# Designing an antibody Fv against an SH3 domain-containing protein

The target is an SH3 domain-containing protein from Sphingomonadales, possibly a single domain of it.

Target sequence: MTAPPQSFMLCGPTAKKAHATLPARGDLAHIGLAGIIFAPYYAIPMPHRARKGSTISVAADPEAAACGQLAASDVFDVLDIAGDWAWGGTPCGQTGYVPAALLEPLS

Starting Fv, with each chain numbered sequentially: VH: DVQLQESGPSLVKPSQTLSLTCSVTGDSISSGRWSWIRKFPGNRLEYMGYVEIFDNTFYNPSLKSRISITRDTSKNQYYLDLNSVTTEDTATYYCANQQKNYWGQGTLVTVSA VL: DIVLTQSPATLSVTPGNSVSLSCRASQSIGSFLHWYQQKSHESPRLLIKAASTRLSGIPSRFSGSGSGTDFTLSINSVETEDFGMYFCQQVLDVNKTFGGGTKLEIK

Folding the sequences together gives this model.
């Protein structure tokens, strides 16, 4: 098992099912997936807030395909920061990469 | 082989709406980020905005009240509408997809009475 | 707004010599900077993405370096086909602003 499906970009009461899409990729998964899927490592999410609008990208590349969008003040739960990129997901299940400089930790 | 072709008027009067079409062949616009960029006299570039998946848009704040970027996936075209133009909007307008490094040839639009 | 300042405005060089073009950002943008070339009568061409990643098909004489606020495009052994305008573009946020450009011309 590898990364979660990329297709589920729906947000809203009627779009969200009981089976939540927590972030996972080949080497790292949300701690809530422990015991549900195998991953080499699990992380506790660190909630952040977007300082500006940003694209959520499928890869750590400024020109990678978009798989979602953050507006200013939206929450993004960070699972990994490497170089200039944060990886994680939104509360409604959008998963991907966001420029780390556009995020600030929630205190 | 992806080709982007701008089309529309080359002359627009002040206060009118400038409307341009980008026709895309060789790829579908249903995915990716499809942008408009303009080059002023004097070689200054301005990023105007984009439309992407789910019709998400971004507009440059300097243009936000005047600009609209839309797409028609059935025609494989996307559009620029810029309202209330002035002579300062005279520029060469490019459609582009930076993700795939494709650019149209550009079209010069002159705004004058 | 993130302002990019390119210098020099014009750079005269004899073919065969090497040059460096500068782009300075008004705030840190990490590695989120692209370099473009635009020759007369042509559309812009992406050379370097993410400060240092050369695109496929771009000659190895082009290289990019820097991060944060100071970025450099280097051209080793300039060829006659390299003359034209060079622009940097920040891609940290969705308002992907350009620098004012550097004209590379024959000495």
């Amino acid at each position: 098992m590898t990364a979660p499906p990329q297709s589920f970009m729906l947000c809203g009461p009627t779009a969200k099912k009981a089976h939540a899409t927590l972030p996972a990729r080949g080497d790292l998964a949300h701690i809530g997936l422990a015991g549900i899927i195998f991953a080499p490592y699990y992380a506790i999410p660190m909630p952040h807030r977007a300082r500006k609008g940003s694209t959520i990208s499928v890869a750590a590349d400024p020109e990678a395909a978009a798989c979602g969008q953050l507006a200013a003040s939206d929450v993004f739960d960070v699972l990994d920061i490497a170089g200039d990129w944060a990886w994680g997901g939104t509360p409604c299940g959008q998963t991907g990469y966001v420029p780390a400089a556009l995020l600030e930790p929630l205190s | 082989d992806v080709q982007l072709q701008e089309s529309g008027p080359s002359l627009v009067k002040p206060s009118q709406t400038l409307s341009l079409t980008c026709s895309v062949t060789g790829d579908s616009i249903s995915s990716g980020r499809w942008s408009w960029i303009r080059k002023f006299p004097g070689n200054r570039l301005e990023y105007m905005g984009y439309v992407e998946i789910f019709d998400n848009t971004f507009y440059n704040p300097s243009l936000k009240s005047r600009i609209s970027i839309t797409r028609d996936t059935s025609k494989n075209q996307y559009y620029l509408d810029l309202n209330s133009v002035t002579t300062e909007d005279t520029a060469t307008y490019y459609c582009a997809n930076q993700q795939k490094n494709y650019w149209g040839q550009g079209t010069l639009v002159t705004v004058s009475a | 707004d993130i302002v990019l300042t390119q210098s020099p405005a014009t750079l005269s060089v004899t073919p065969g010599n090497s040059v460096s073009l500068s782009c300075r950002a008004s705030q840190s943008i990490g590695s989120f900077l692209h370099w473009y070339q635009q020759k007369s009568h042509e559309s812009p061409r992406l050379l370097i993405k993410a400060a240092s990643t050369r695109l496929s098909g771009i000659p190895s004489r082009f290289s990019g370096s820097g991060s944060g606020t100071d970025f450099t495009l280097s051209i080793n052994s300039v060829e006659t086909e390299d003359f034209g305008m060079y622009f940097c573009q920040q891609v940290l946020d969705v308002n992907k602003t350009f620098g004012g450009g550097t004209k590379l011309e024959i000495k």

Every structure and outcome here is a model's prediction, and none comes from an experiment.

## Proline at light 93, isoleucine at light 94

We begin in CDR-L3, with proline in place of light Asp93 and isoleucine in place of light Val94, a pair predicted to be harmful. Asp93 starts with a salt bridge to target Lys52 and a contact with target Leu102, while Val94 rests against target Ser54. The variant cannot be placed reliably. Proline removes the charge and constrains the backbone, which may be the trouble.

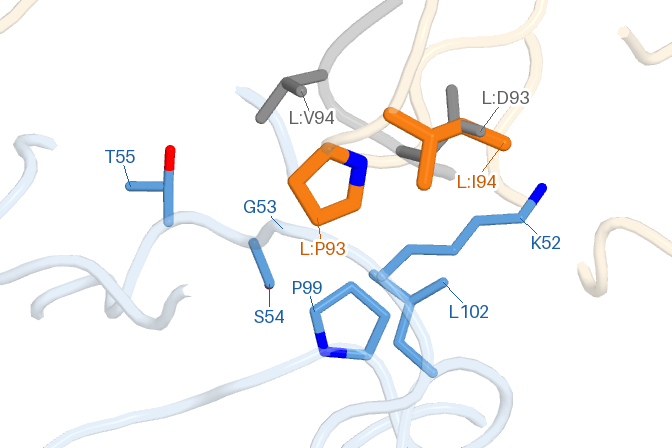
Light Pro93 and Ile94 overlaid on the earlier pose near target Lys52 and Ser54, with old side chains gray, new ones orange and target residues blue. Throughout, dashed lines are the polar contacts of just the one model drawn; only those that persist from model to model count as bonds in the text.

## Leucine at heavy 52, arginine at light 96

Leucine in place of heavy Glu52, with arginine in place of light Lys96, is predicted to be helpful. In CDR-H2, both glutamate and leucine only graze target Thr55, Ala66 and Gln69. In CDR-L3, the lysine has no lasting partner, but the longer arginine forms a salt bridge with target Glu63. Heavy Tyr50 also gains a hydrogen bond to target Gln69. We cannot divide the credit, and both swaps enter the running best.

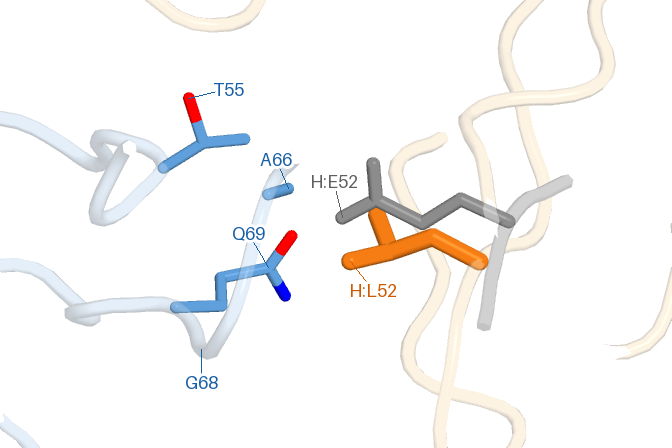
Heavy leucine in place of Glu52, beside target Thr55, Ala66, Gly68 and Gln69.

## Tyrosine at heavy 54, serine at light 94

Next come tyrosine in place of heavy Phe54 and serine in place of light Val94, together predicted to be helpful. The CDR-H2 phenylalanine just brushes target Cys67, and tyrosine finds no regular partner. Serine trades valine's packing for hydrogen bonds to the backbone of target Gly53 and Ser54. Light Asp1 also gains a salt bridge to target Lys52. Either swap could be responsible, and both go forward.

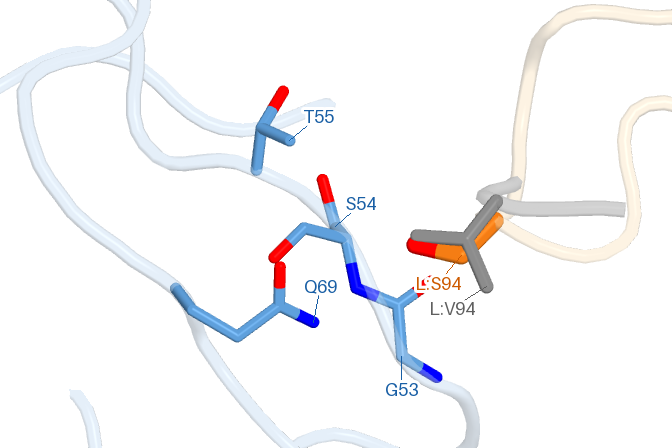
Light serine in place of Val94, with target Gly53, Ser54, Thr55 and Gln69.

## Tyrosine at heavy 33 and light 49

With tyrosine in place of both heavy Arg33 and light Lys49, the design is predicted to be very harmful. Arg33, in CDR-H1, pairs with target Glu63, and the framework Lys49 pairs with target Asp61. The variant has no dependable pose, plausibly because neutral rings cannot replace the positive charges facing this acidic loop.

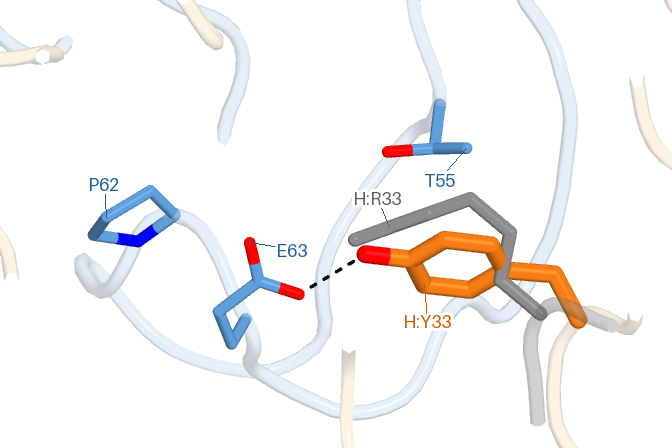
Heavy tyrosine in place of Arg33, with target Thr55, Pro62 and Glu63.

## Histidine at heavy 52, methionine at light 91

Histidine in place of heavy Leu52, plus methionine in place of light Val91, is predicted to be strongly harmful. In the running best, Leu52 leans on target Thr55, and Val91 of CDR-L3 sits against target Pro62. The model now cannot settle on a complex. A polar ring or a longer chain may fit these spots poorly.

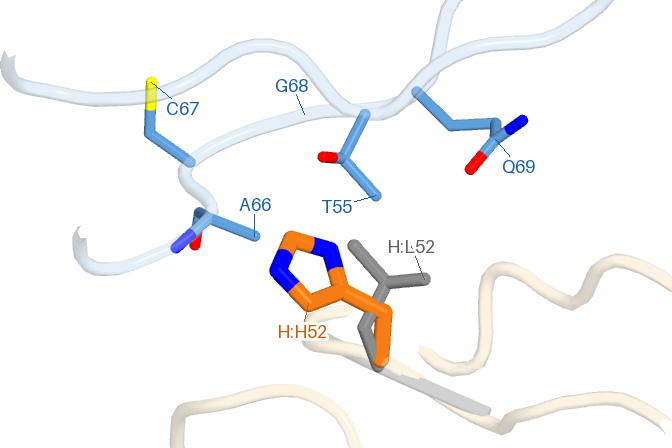
Heavy histidine in place of Leu52, overlaid on the earlier pose near target Thr55, Ala66 and Gln69.

## Asparagine at light 94

A single swap, asparagine in place of light Ser94, is predicted to be harmless, with no real gain. The hydrogen bonds to target Gly53 and Ser54 give way to faint contact, while heavy Tyr54 reaches target Lys17. Serine's bonds therefore look dispensable, although it stays in the running best.

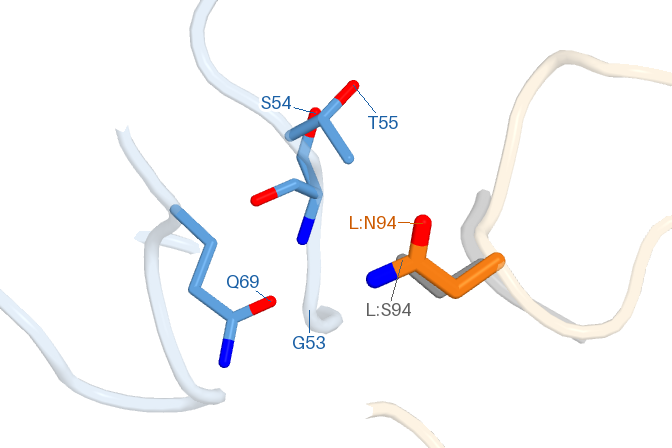
Light asparagine in place of Ser94, near target Gly53, Ser54 and Thr55.

## Threonine at light 31, tyrosine at light 94

Now take threonine in place of light Ser31 and tyrosine in place of light Ser94. The pair is predicted to be harmful. In CDR-L1, threonine still hydrogen-bonds to target Asp84, but the bond from its backbone is gone. Tyrosine lies against target Gly53 and Ser54, keeping the backbone link to Gly53. Heavy Tyr50 and Asn56 stop packing against target Gln69, which may contribute.

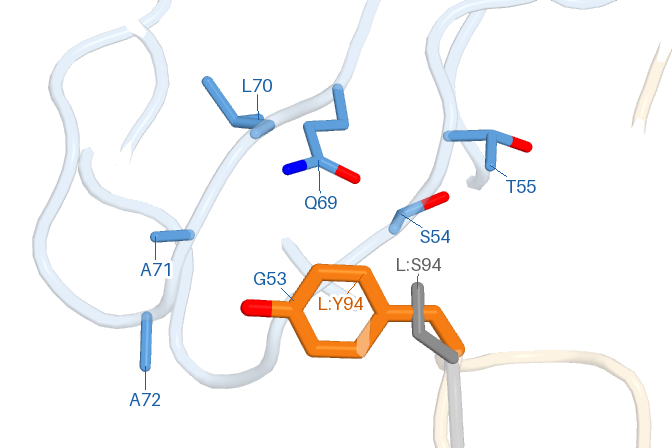
Light tyrosine in place of Ser94, with the old binder overlaid on the new pose near target Gly53, Ser54 and Gln69.

## Tyrosine at heavy 33, aspartate at light 92

Tyrosine in place of heavy Arg33, this time with aspartate in place of light Leu92, is predicted to be very harmful. The pose changes. Tyr33 meets target Ser73 and Asp74, and its predecessor's bridge to Glu63 is lost. In CDR-L3, leucine covers target Pro99, Ala101 and Leu102, whereas aspartate turns to target Lys52 and Gly53. The new polar bonds apparently cannot repay those losses.

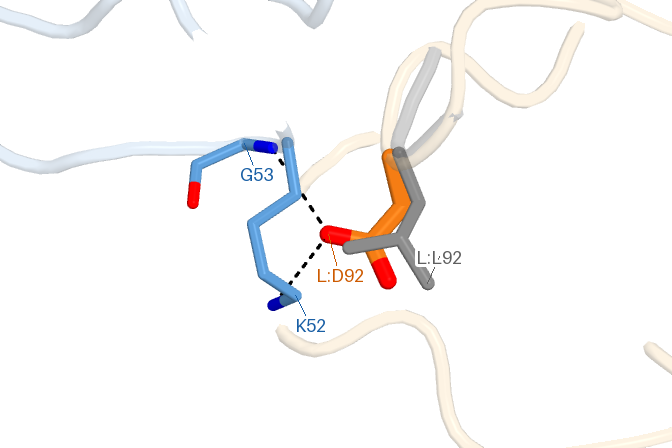
Light aspartate in place of Leu92, with the old binder overlaid on the new pose beside target Lys52 and Gly53.

## Phenylalanine at heavy 50, threonine at light 31

The prediction for phenylalanine in place of heavy Tyr50, with threonine in place of light Ser31, is that they are harmful. The CDR-H2 ring still meets target Thr55, but lacks the hydroxyl to bond with target Gln69 and loses that contact. Here Thr31 preserves serine's bonding to target Asp84. That points toward the missing hydroxyl, without isolating it.

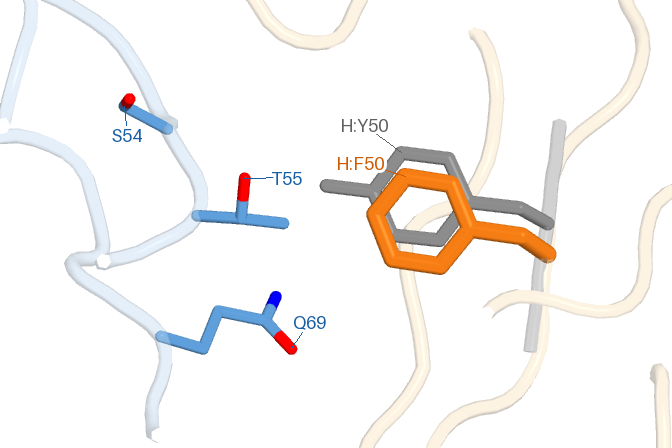
Heavy phenylalanine in place of Tyr50, with target Ser54, Thr55 and Gln69.

## Phenylalanine at heavy 56

Phenylalanine in place of heavy Asn56 is predicted to be harmless, leaving things much as they are. Asparagine, in CDR-H2, touches target Gln69, and the ring extends that contact to target Gly68. Extra surface seems to buy nothing here, so we keep asparagine.

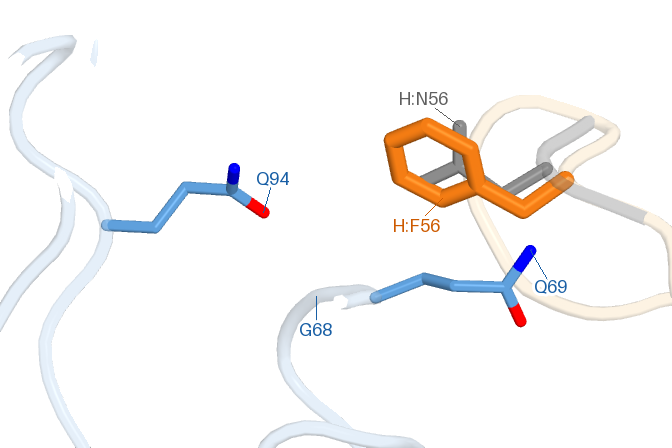
Heavy phenylalanine in place of Asn56, near target Gly68, Gln69 and Gln94.

## Leucine at light 30

In CDR-L1, leucine in place of light Gly30 is predicted to be harmful. Glycine hardly reaches target Asp84, while leucine presses against both it and target Ala101. But neighbouring light Ser31 loses its backbone hydrogen bond to Asp84. The loop may need glycine's small size or flexibility to make that bond.

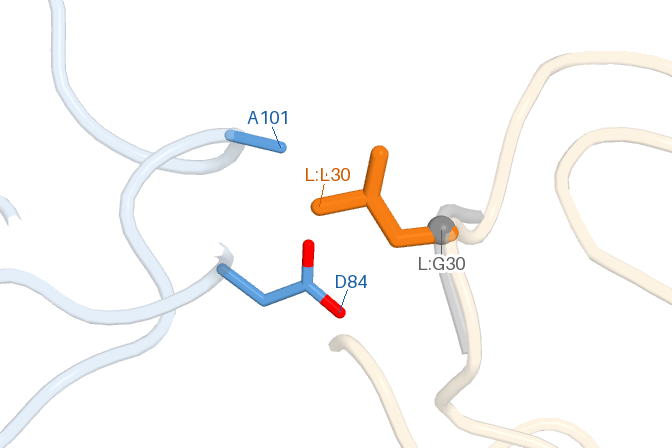
Light leucine in place of Gly30, beside target Asp84 and Ala101.

## Tryptophan at light 32, glutamate at light 93

Tryptophan in place of light Phe32 and glutamate in place of light Asp93 are together predicted to be harmful. Like phenylalanine, the CDR-L1 tryptophan nestles among target Pro62, Asp84, Trp85 and Pro99, and glutamate retains the bridge to target Lys52. Light Asp1 loses its own bridge to that lysine, but the contacts offer no clear explanation.

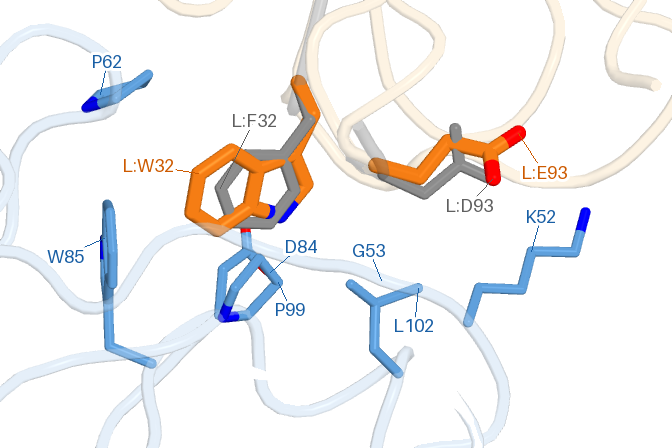
Light Trp32 and Glu93 in place of phenylalanine and aspartate, with target Lys52, Pro62, Asp84, Trp85 and Pro99.

## Asparagine at heavy 99, valine at light 32

What about asparagine in place of heavy Gln99, with valine in place of light Phe32? This is predicted to be harmful. Gln99, in CDR-H3, hydrogen-bonds with target Glu63 and the backbone of Ala64; the shorter asparagine only skims Glu63. Valine keeps target Pro62 and Pro99 but misses Asp84 and Trp85. Both side chains seem to fall short.

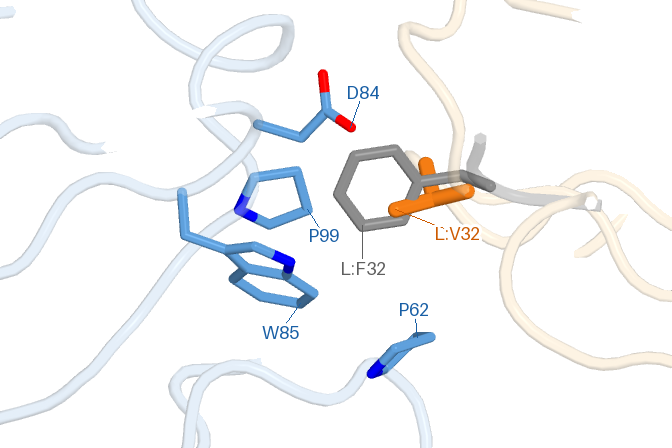
Light valine in place of Phe32, with target Pro62, Asp84, Trp85 and Pro99.

## Tryptophan at light 91, isoleucine at light 92

Tryptophan in place of light Val91, alongside isoleucine in place of light Leu92, is predicted to be severely harmful. Tryptophan still meets target Pro62, while isoleucine lets go of target Ala101. Target Glu63 gains light Lys49 as a partner, but loses its bridge to heavy Arg33 and its bond to the backbone of heavy Gln99. The bulky ring may be disturbing that network.

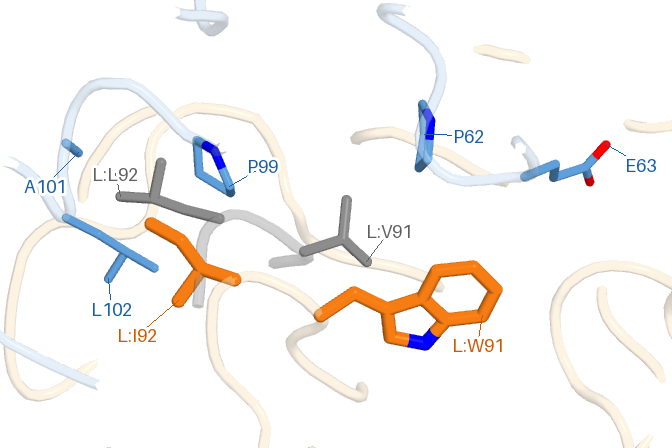
Light Trp91 and Ile92 in place of valine and leucine, with target Pro62, Glu63, Pro99, Ala101 and Leu102.

## Tyrosine at light 32, phenylalanine at light 92

Putting tyrosine in place of light Phe32 and phenylalanine in place of light Leu92 is predicted to be very harmful. The original residues share target Pro99, with Leu92 also covering the helical Ala101 and Leu102. No trustworthy arrangement emerges for the variant, so crowding on this shared surface is only a guess.

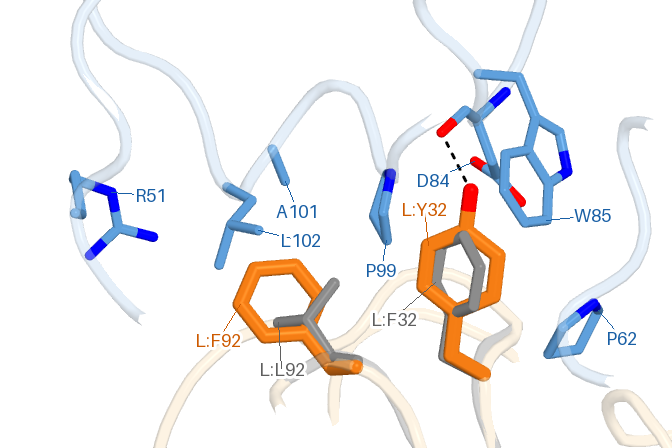
Light Tyr32 and Phe92 in place of phenylalanine and leucine, with target Trp85, Pro99, Ala101 and Leu102.

## Serine at heavy 50, tryptophan at light 91

Serine in place of heavy Tyr50, with tryptophan in place of light Val91, is predicted to be strongly harmful. The model cannot position this design with any certainty. Serine is probably too short to span target Thr55 and Gln69 as tyrosine does, and tryptophan again adds bulk where valine meets target Pro62.

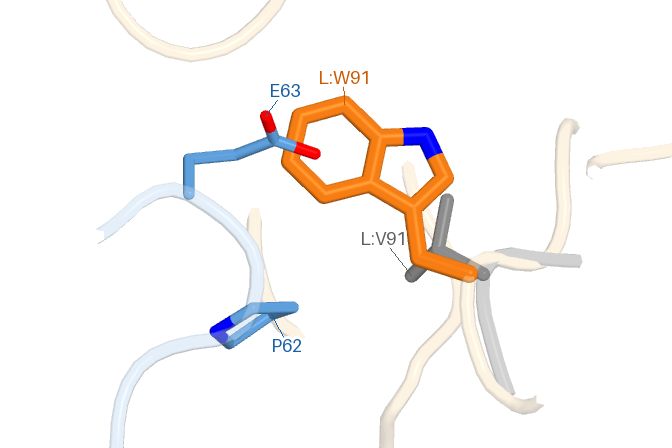
Light tryptophan in place of Val91, overlaid on the earlier pose beside target Pro62 and Glu63.

## Leucine at light 94

Leucine in place of light Ser94 is predicted to be helpful, and it joins the running best. It exchanges serine's hydrogen bonds for close packing against target Gly53 and Ser54, even as light Asp1 loses target Lys52 and heavy Tyr50 loses target Thr55. Leucine's shape may suit this surface, though valine and tyrosine also lie against it, so contacts alone do not explain the gain.

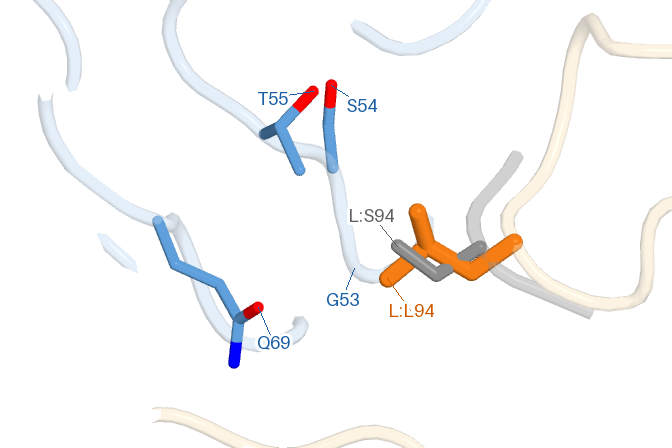
Light leucine in place of Ser94, with target Gly53, Ser54, Thr55 and Gln69.

## The resulting design

The best design overall carries heavy Leu52 and Tyr54 with light Leu94 and Arg96. It is predicted to be far better than the start, with a confidently modelled interface.

Final sequence: VH: DVQLQESGPSLVKPSQTLSLTCSVTGDSISSGRWSWIRKFPGNRLEYMGYVLIYDNTFYNPSLKSRISITRDTSKNQYYLDLNSVTTEDTATYYCANQQKNYWGQGTLVTVSA VL: DIVLTQSPATLSVTPGNSVSLSCRASQSIGSFLHWYQQKSHESPRLLIKAASTRLSGIPSRFSGSGSGTDFTLSINSVETEDFGMYFCQQVLDLNRTFGGGTKLEIK

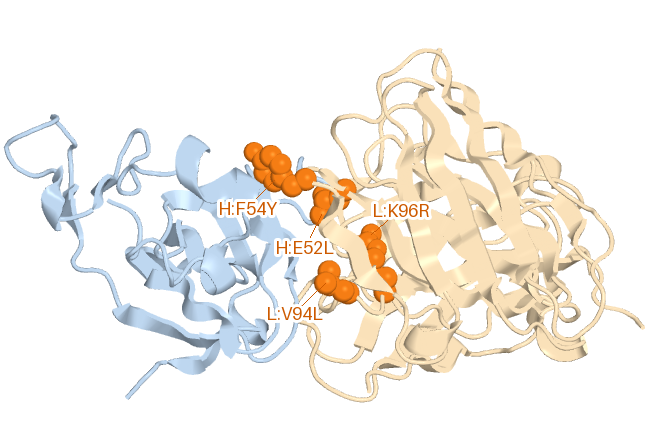
The final complex, with the target pale blue, the binder pale orange and side chains that differ from the start as orange spheres.

## What this target wants

The predictions favor positive charge facing the target's acidic loop: heavy Arg33 and light Arg96 at Glu63, and light Lys49 at Asp61. Heavy Gln99 and light His34 add hydrogen bonds there. Beside it, they favor closely fitted nonpolar side chains, with light Phe32, Val91 and Leu92 covering target Pro62, Trp85, Pro99 and the nearby helix.

Around that core, the favored residues are light Gly30 and Ser31 at target Asp84, light Asp93 at target Lys52, heavy Tyr50 at target Gln69 and light Leu94 at target Gly53 and Ser54. Heavy 56 tolerates either asparagine or phenylalanine.

The predictions argue against removing the positive charges, enlarging light 30 or 91, reshaping light 32 or 92, and losing the heavy Tyr50 hydroxyl. Most of those warnings come from paired swaps, so the blame on any one residue remains an inference.